A nanobody against a GH25 family lysozyme

The starting design was a nanobody of 124 residues, lying across several strands and their neighbouring loops in a GH25 family lysozyme from Lactococcus lactis. Its CDR2 and CDR3 loops made most of the contacts, with help from CDR1 and the framework.

Target sequence: VPSDFVFIKATEGTKYINPTWREQADQVTQANKLLGFYHFASTGNPIAEADFFISVVKDYIGKAVLVLDFEAGAINAWGNIGARQFLNRVKEKTGINPMIYMSAEVTR

Starting nanobody: QVQLVESGGGLVQAGGSLKVSCAASGRTSSFPAMAWFRQAPGKEREFVSGINVIGITRYADSVKGRFTISRDNTKNTVSLQMDSLKPEDTAVYYCAAIEIRPSSSGGMKVKRYWGQGTQVTVSS

Backbone model:
Amino acid sequence: VPSDFVFIKATEGTKYINPTWREQADQVTQANKLLGFYHFASTGNPIAEADFFISVVKDYIGKAVLVLDFEAGAINAWGNIGARQFLNRVKEKTGINPMIYMSAEVTR
Amino acid sequence: QVQLVESGGGLVQAGGSLKVSCAASGRTSSFPAMAWFRQAPGKEREFVSGINVIGITRYADSVKGRFTISRDNTKNTVSLQMDSLKPEDTAVYYCAAIEIRPSSSGGMKVKRYWGQGTQVTVSS
Repeated sequence: VPSDFVFIKATEGTKYINPTWREQADQVTQANKLLGFYHFASTGNPIAEADFFISVVKDYIGKAVLVLDFEAGAINAWGNIGARQFLNRVKEKTGINPMIYMSAEVTR
Repeated sequence: QVQLVESGGGLVQAGGSLKVSCAASGRTSSFPAMAWFRQAPGKEREFVSGINVIGITRYADSVKGRFTISRDNTKNTVSLQMDSLKPEDTAVYYCAAIEIRPSSSGGMKVKRYWGQGTQVTVSS
């Protein structure tokens, strides 16, 4: 069964941008599929990482699901408080409730 | 544990309308997306319509303008209003719910849950 929903890595930390994210997003849209973007959390400032993510995908706000990929290193650095800061910042700036993903091995 | 149950299928005359619905159980949080697929006898299952958690919709060209998808995120339900039905819309309609999983390569994998389907038959 063909995929009807595609998630694309957009950003990581405060500096990394997936170099093909826009081409991938265009392909998903042209294929009449639903689109999501995720940010891979690092160990930096959660608000700075949220602002970076938003700035990169700004043209797709309201057109894609937004996701925080919140795994081992970031979980240790940010805890629940940092994750909440990221999610709240995205909501504040975009009006979109982001989703969060945590790996099963590190969820509590 | 996640179970999807479709309802609302039946027999209808060409040009008529029908609404199919799908309820998900076994999960309280919203799915990133829910969708309808259909499979006619002798054909592959094909995408009909999808809707994500923020309300963005997609439609197959063959149903655009005739079908309307909607969802209730608080109940994890999705519905498909089918107007101006044609005999070629005859199929088993399957509900799908879309969940995200991590991959070891740092990407996201999509996991689909499927219902058992509901028959829609459009007579000429």

Nothing was measured in a lab; every structure and outcome was a computed prediction. Residues are numbered sequentially along each chain, without an antibody numbering scheme.

The binder's P32, A33 and I98 gathered around the target's F5. CDR2 covered the target's N32 to L34 and K63 to V65, while CDR3 reached its F7, Y38, V67, D69 and Y101. The target's D4 lay against the binder's framework residues F37 and F47 and formed a salt bridge with the binder's R112. Each variant was made from the best design so far, which I'll call the parent.

We begin in CDR1, with P to L at position 32. According to the prediction, this variant bound far worse than the parent. Proline had rested against the target's F5 and M99, but with leucine the binder could not be placed reliably. The loop may have needed proline's compact, rigid ring, though there were no trustworthy new contacts to check.

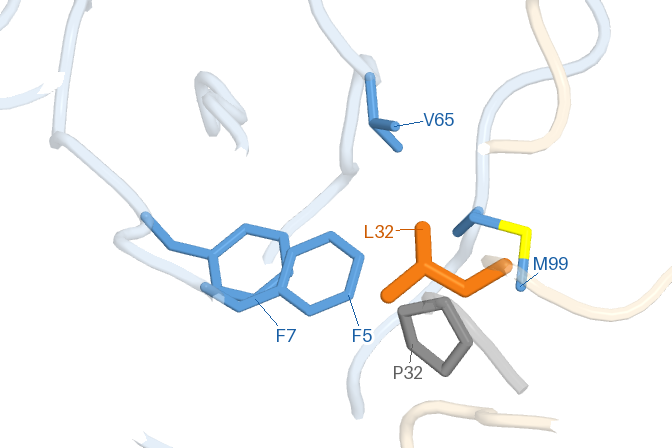
P to L at position 32, with the old side chain gray, the new one orange, and target residues F5, F7, V65 and M99 blue. These views use one predicted model apiece and draw its polar contacts as dashes; some don't hold up in repeat predictions, and the text doesn't count them.

N to T at position 52, in CDR2: a far better predicted binder. Asparagine had touched the target's V65; threonine kept that contact and also reached its L34. Replacing a polar amide with a branched side chain bearing a methyl group probably suited this hydrophobic patch. Elsewhere, the binder's I56 gained the target's A64, and the binder's M108 lost the target's F7. This variant became the parent.

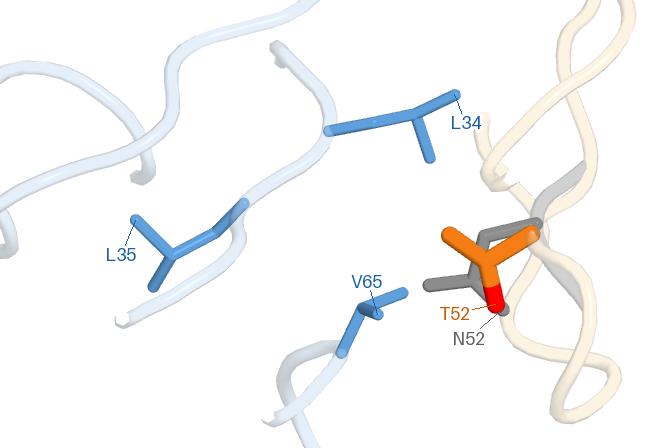
N to T at position 52, with target residues L34, L35 and V65.

Next came G to N at position 50, in CDR2, with G to A at position 107, in CDR3. The model said the pair greatly weakened the interface. Where glycine had only grazed the target's L34, asparagine leaned on it and hydrogen bonded to the target's D4. Position 107 stayed marginal. Among other shifts, D4 lost the binder's F37 and F47, so the new bond may have come at the framework's expense, though neither mutation was tested alone.

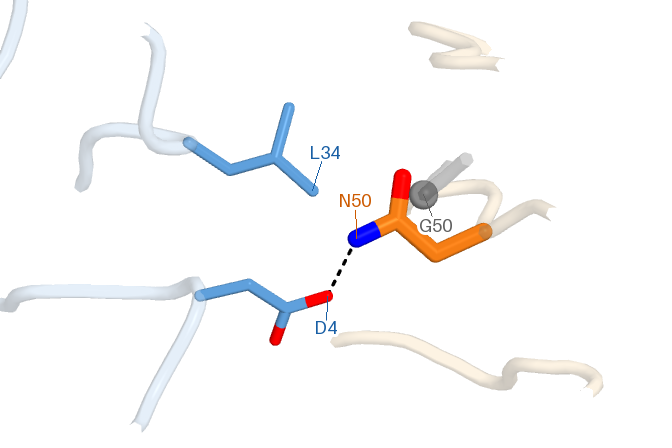
G to N at position 50, with target residues D4 and L34.

Another variant combined P to S at position 32 with I to A at position 51, in CDR2. It was predicted to bind far worse than the parent. Proline had been touching the target's F7 and M99; serine touched F5 and F7, giving up M99. Position 51 only brushed the target's L34 before and after. Lost rigidity in CDR1 or lost support within the nanobody could each have been responsible.

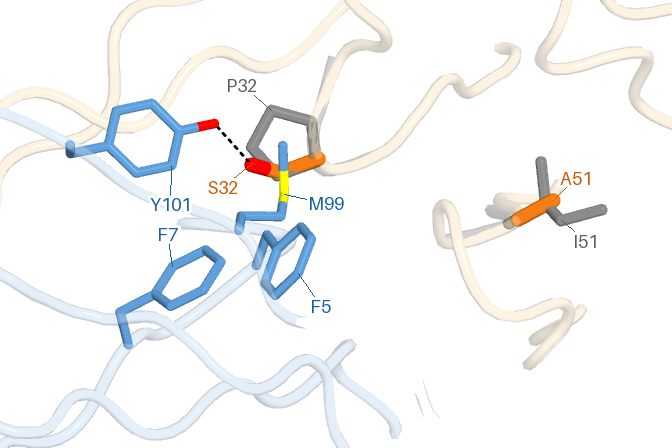
P to S at position 32 and I to A at position 51, with target residues F5, F7, M99 and Y101.

G to K at position 50: a far worse binder, by the prediction. Glycine had made slight contact with the target's L34, and with lysine no dependable arrangement emerged. Together with the asparagine variant, this suggested there was little room for a large or polar side chain here.

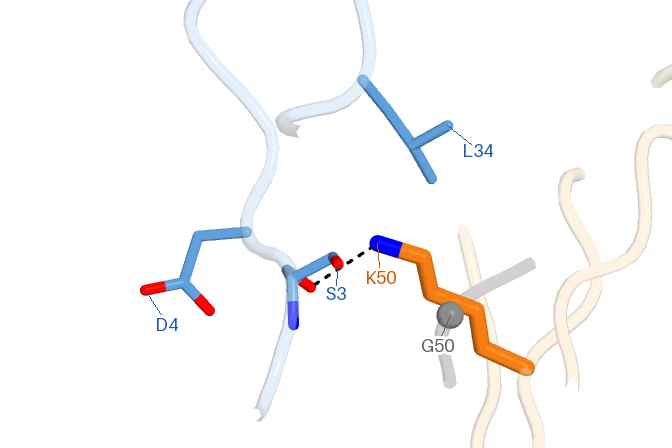
G to K at position 50, with target residues S3, D4 and L34.

For V to A at position 53, in CDR2, the model said the interface weakened. Valine had nestled against the target's V65 and M99, which alanine could hardly reach, so the likely cost was hydrophobic contact. The binder's R58 also traded its hydrogen bond to the backbone of the target's K33 for one to the neighbouring N32.

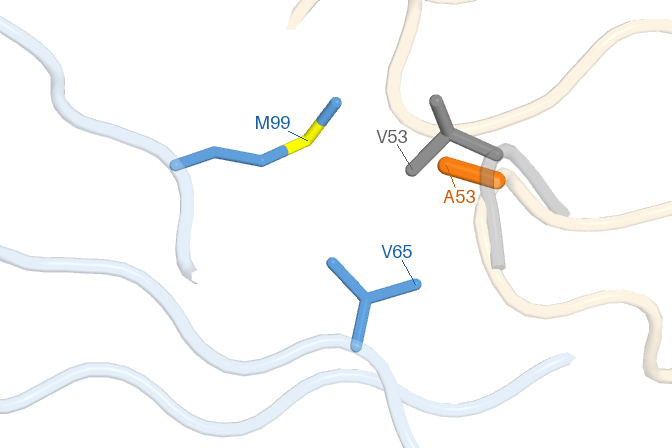
V to A at position 53, with target residues V65 and M99.

In CDR3, P to L at position 102 gave a variant predicted to bind worse than the parent. Leucine kept proline's contact with the target's Y101 and added a backbone hydrogen bond to it, while the binder's M108 and V110 gained the target's F7. But the binder's R58 and Y59 lost hydrogen bonds to the target's K33 and N32, and the binder's F37 left the target's D4. Those losses may have outweighed the gains.

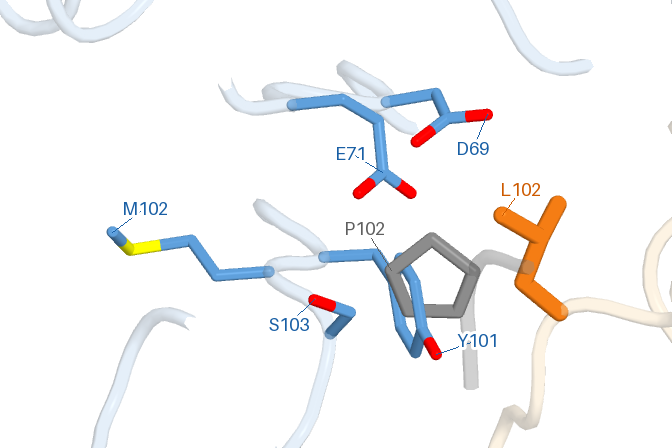
P to L at position 102, with target residues including D69, E71 and Y101.

R to Q at position 58, in CDR2: far worse computed binding. Arginine had stretched along the target's N32, K33 and L34, hydrogen bonding to the K33 backbone. Glutamine touched the same residues but bonded to the backbones of N32 and L34, and the binder's Y59 lost its backbone bond to N32. Hydrogen bonding alone apparently could not replace arginine's reach or charge.

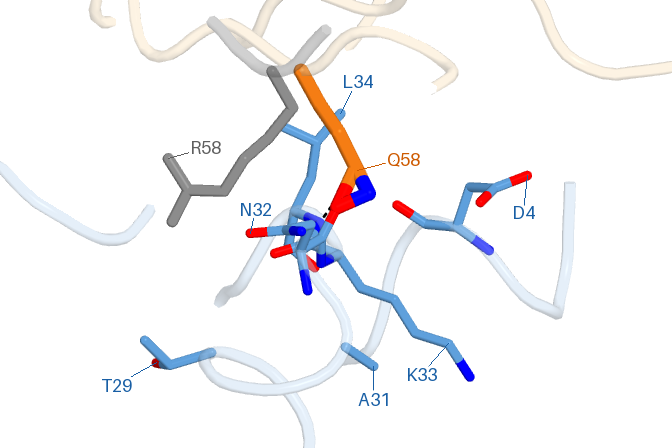
R to Q at position 58, with target residues including N32, K33 and L34.

Then came P to R at position 102 with M to L at position 108, both in CDR3. The model said they strengthened the interface. Proline had touched only the target's Y101; arginine kept that, added a backbone hydrogen bond to it, and formed salt bridges with the target's D69 and E71. Leucine retained methionine's contacts with the target's Y38, D69 and Y101, dropped V67, and made a backbone hydrogen bond to Y38. The binder's V110 also settled against the target's F5 and F7. A positive charge beside an acidic pair was a plausible explanation, but neither mutation was isolated. Both were carried forward.

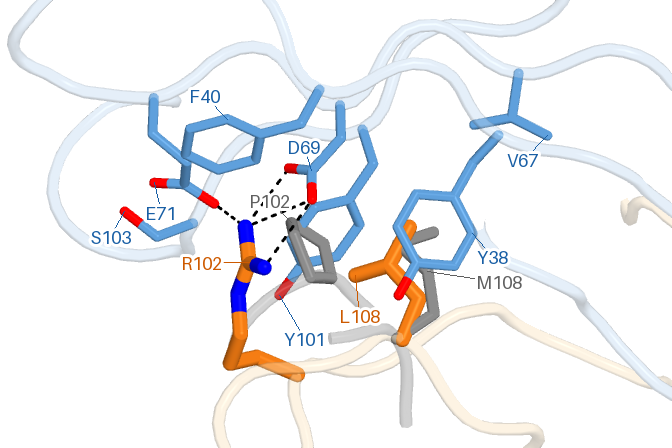
P to R at position 102 and M to L at position 108, with target residues including Y38, D69, E71 and Y101.

A to S at position 33, in CDR1, was paired with I to M at position 56, in CDR2. According to the prediction, the variant bound far worse than the parent, and it sat differently on the target. Serine lost alanine's contact with the target's F5 and found no stable replacement. Methionine met the target's R84 and L87 instead of K63 and A64. With the whole binder displaced, the contacts could not show which mutation was responsible.

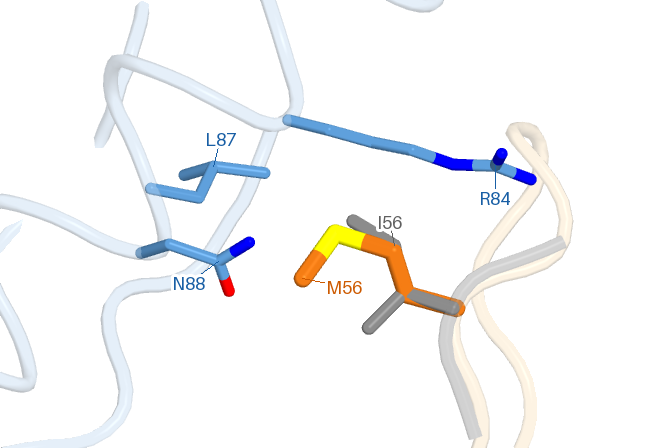
I to M at position 56, with the old binder laid onto the new pose beside target residues R84, L87 and N88.

R to G at position 58: a far worse predicted binder. Arginine's hold on the target's N32 to L34 shrank to a faint touch on L34, and the binder's Y59 again lost its bond to N32. As with glutamine, the result suggested that arginine anchored this edge of the interface.

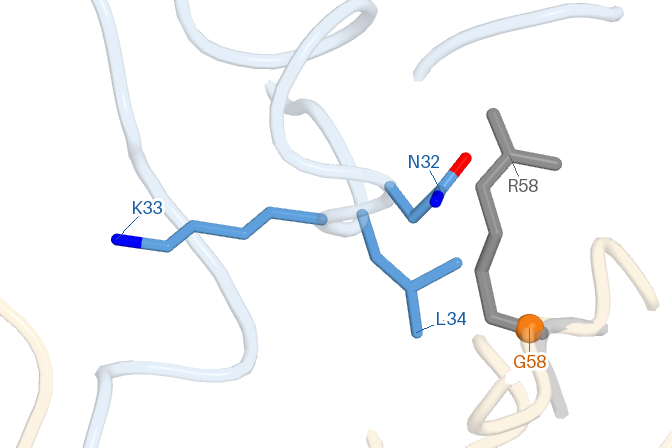
R to G at position 58, with target residues N32, K33 and L34.

With I to V at position 56, the model said the interface grew stronger. Valine, one carbon smaller, kept the target's K63 but released A64, while the binder's I54 gained the target's G62. The shorter side chain may have let CDR2 settle more comfortably against this loop. This variant became the parent.

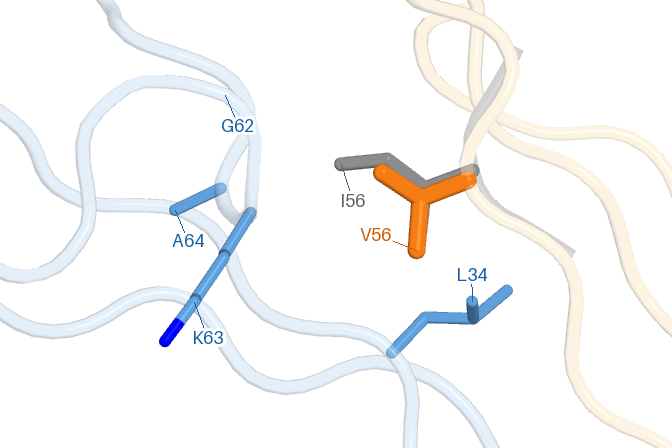
I to V at position 56, with target residues L34, G62, K63 and A64.

The variant with I to V at position 98, in CDR3, was predicted to bind about as well as the parent. Both side chains rested on the target's F5, so the extra carbon seemed dispensable. The parent kept isoleucine.

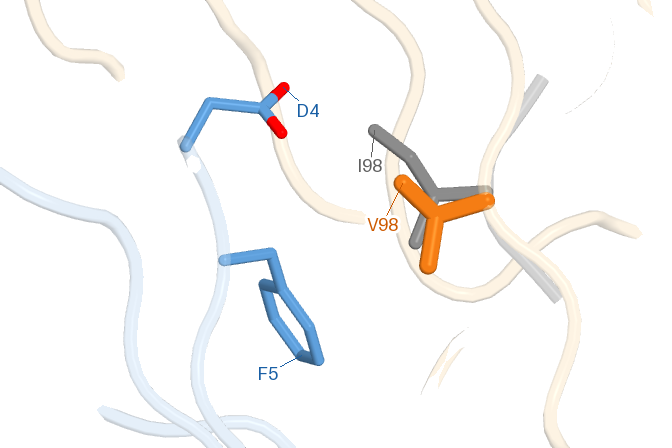
I to V at position 98, with target residues D4 and F5.

V to R at position 110, in CDR3: essentially no change in expected binding. Arginine preserved valine's contacts with the target's F5 and F7 and added a salt bridge to its D4. That aspartate already had a partner in the binder's R112, perhaps leaving little to gain. The mutation was not kept.

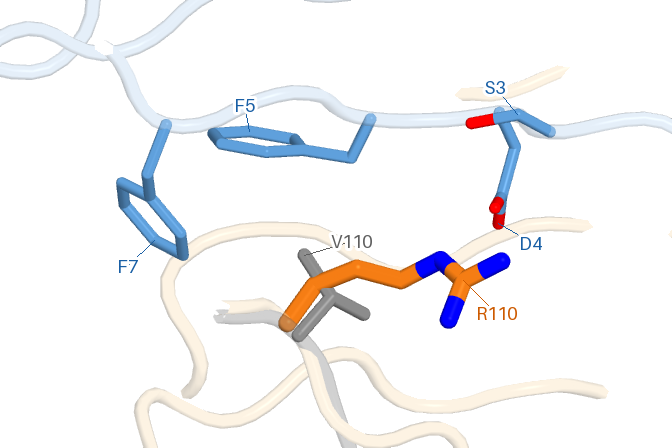
V to R at position 110, with target residues S3, D4, F5 and F7.

For R to Y at position 112, in CDR3, the model said the interface stayed about as strong. The salt bridge to the target's D4 gave way to a hydrogen bond with its backbone and contact with the adjacent S3. The binder's P32 gained the target's F5, while the binder's F37 lost the target's V1. These exchanges apparently balanced, and the parent stood.

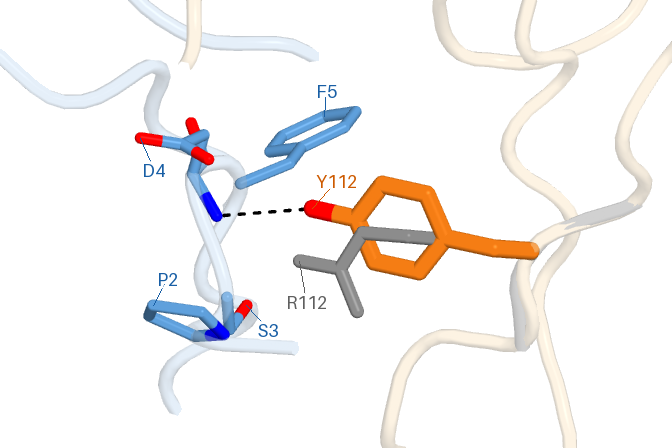
R to Y at position 112, with target residues P2, S3, D4 and F5.

R to M at position 102 came with L to R at position 108. According to the prediction, this variant bound worse than the parent. Methionine touched the target's Y38 and D69, but the salt bridges to D69 and E71 and the hold on Y101 were gone. Arginine at 108 lost leucine's contacts and made no lasting ones. Simply having a positive charge somewhere in this part of the loop seemed insufficient.

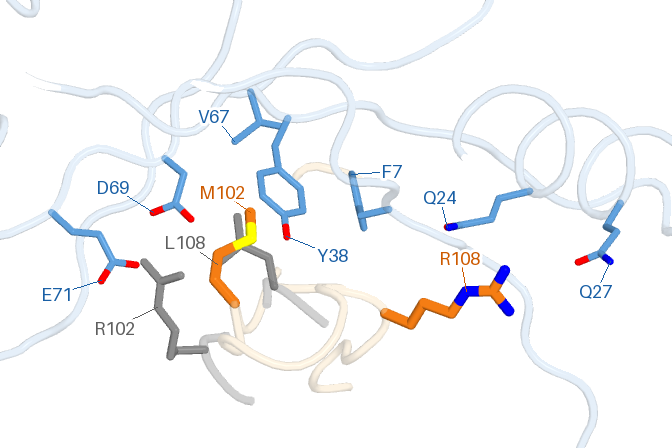
R to M at position 102 and L to R at position 108, with target residues including Y38, V67, D69 and E71.

The best design overall therefore carried N to T at position 52, I to V at position 56, P to R at position 102 and M to L at position 108. It was predicted to bind far better than the start, with a confidently modelled interface.

Final nanobody: QVQLVESGGGLVQAGGSLKVSCAASGRTSSFPAMAWFRQAPGKEREFVSGITVIGVTRYADSVKGRFTISRDNTKNTVSLQMDSLKPEDTAVYYCAAIEIRRSSSGGLKVKRYWGQGTQVTVSS

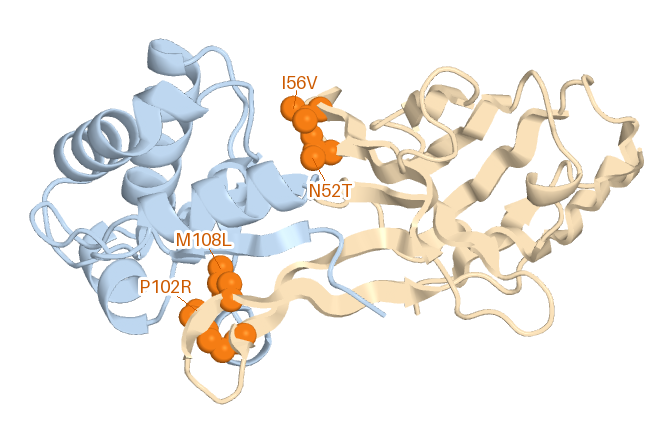
The final complex, with the target pale blue, the binder pale orange, and side chains that differ from the start as orange spheres.

So what did this target want? In CDR2, the predictions favored compact, branched side chains: T52 against the target's L34 and V65, V53 against its V65, and V56 against its K63. They favored arginine at 58, lying along the target's N32 to L34. In CDR3 they favored R102 and L108 as a pair, with the charge facing the target's D69 and E71 and the leucine against its Y38 and Y101. Around the target's F5 and F7, they supported keeping the binder's nonpolar P32 and A33, while valine at 98, arginine at 110 and tyrosine at 112 were tolerated without benefit.

The predictions argued against replacing P32 or R58, putting a large or polar side chain at 50, shrinking V53, or moving the arginine from 102 to 108. A new hydrogen bond or salt bridge was no guarantee of better predicted binding, especially when established contacts were lost elsewhere.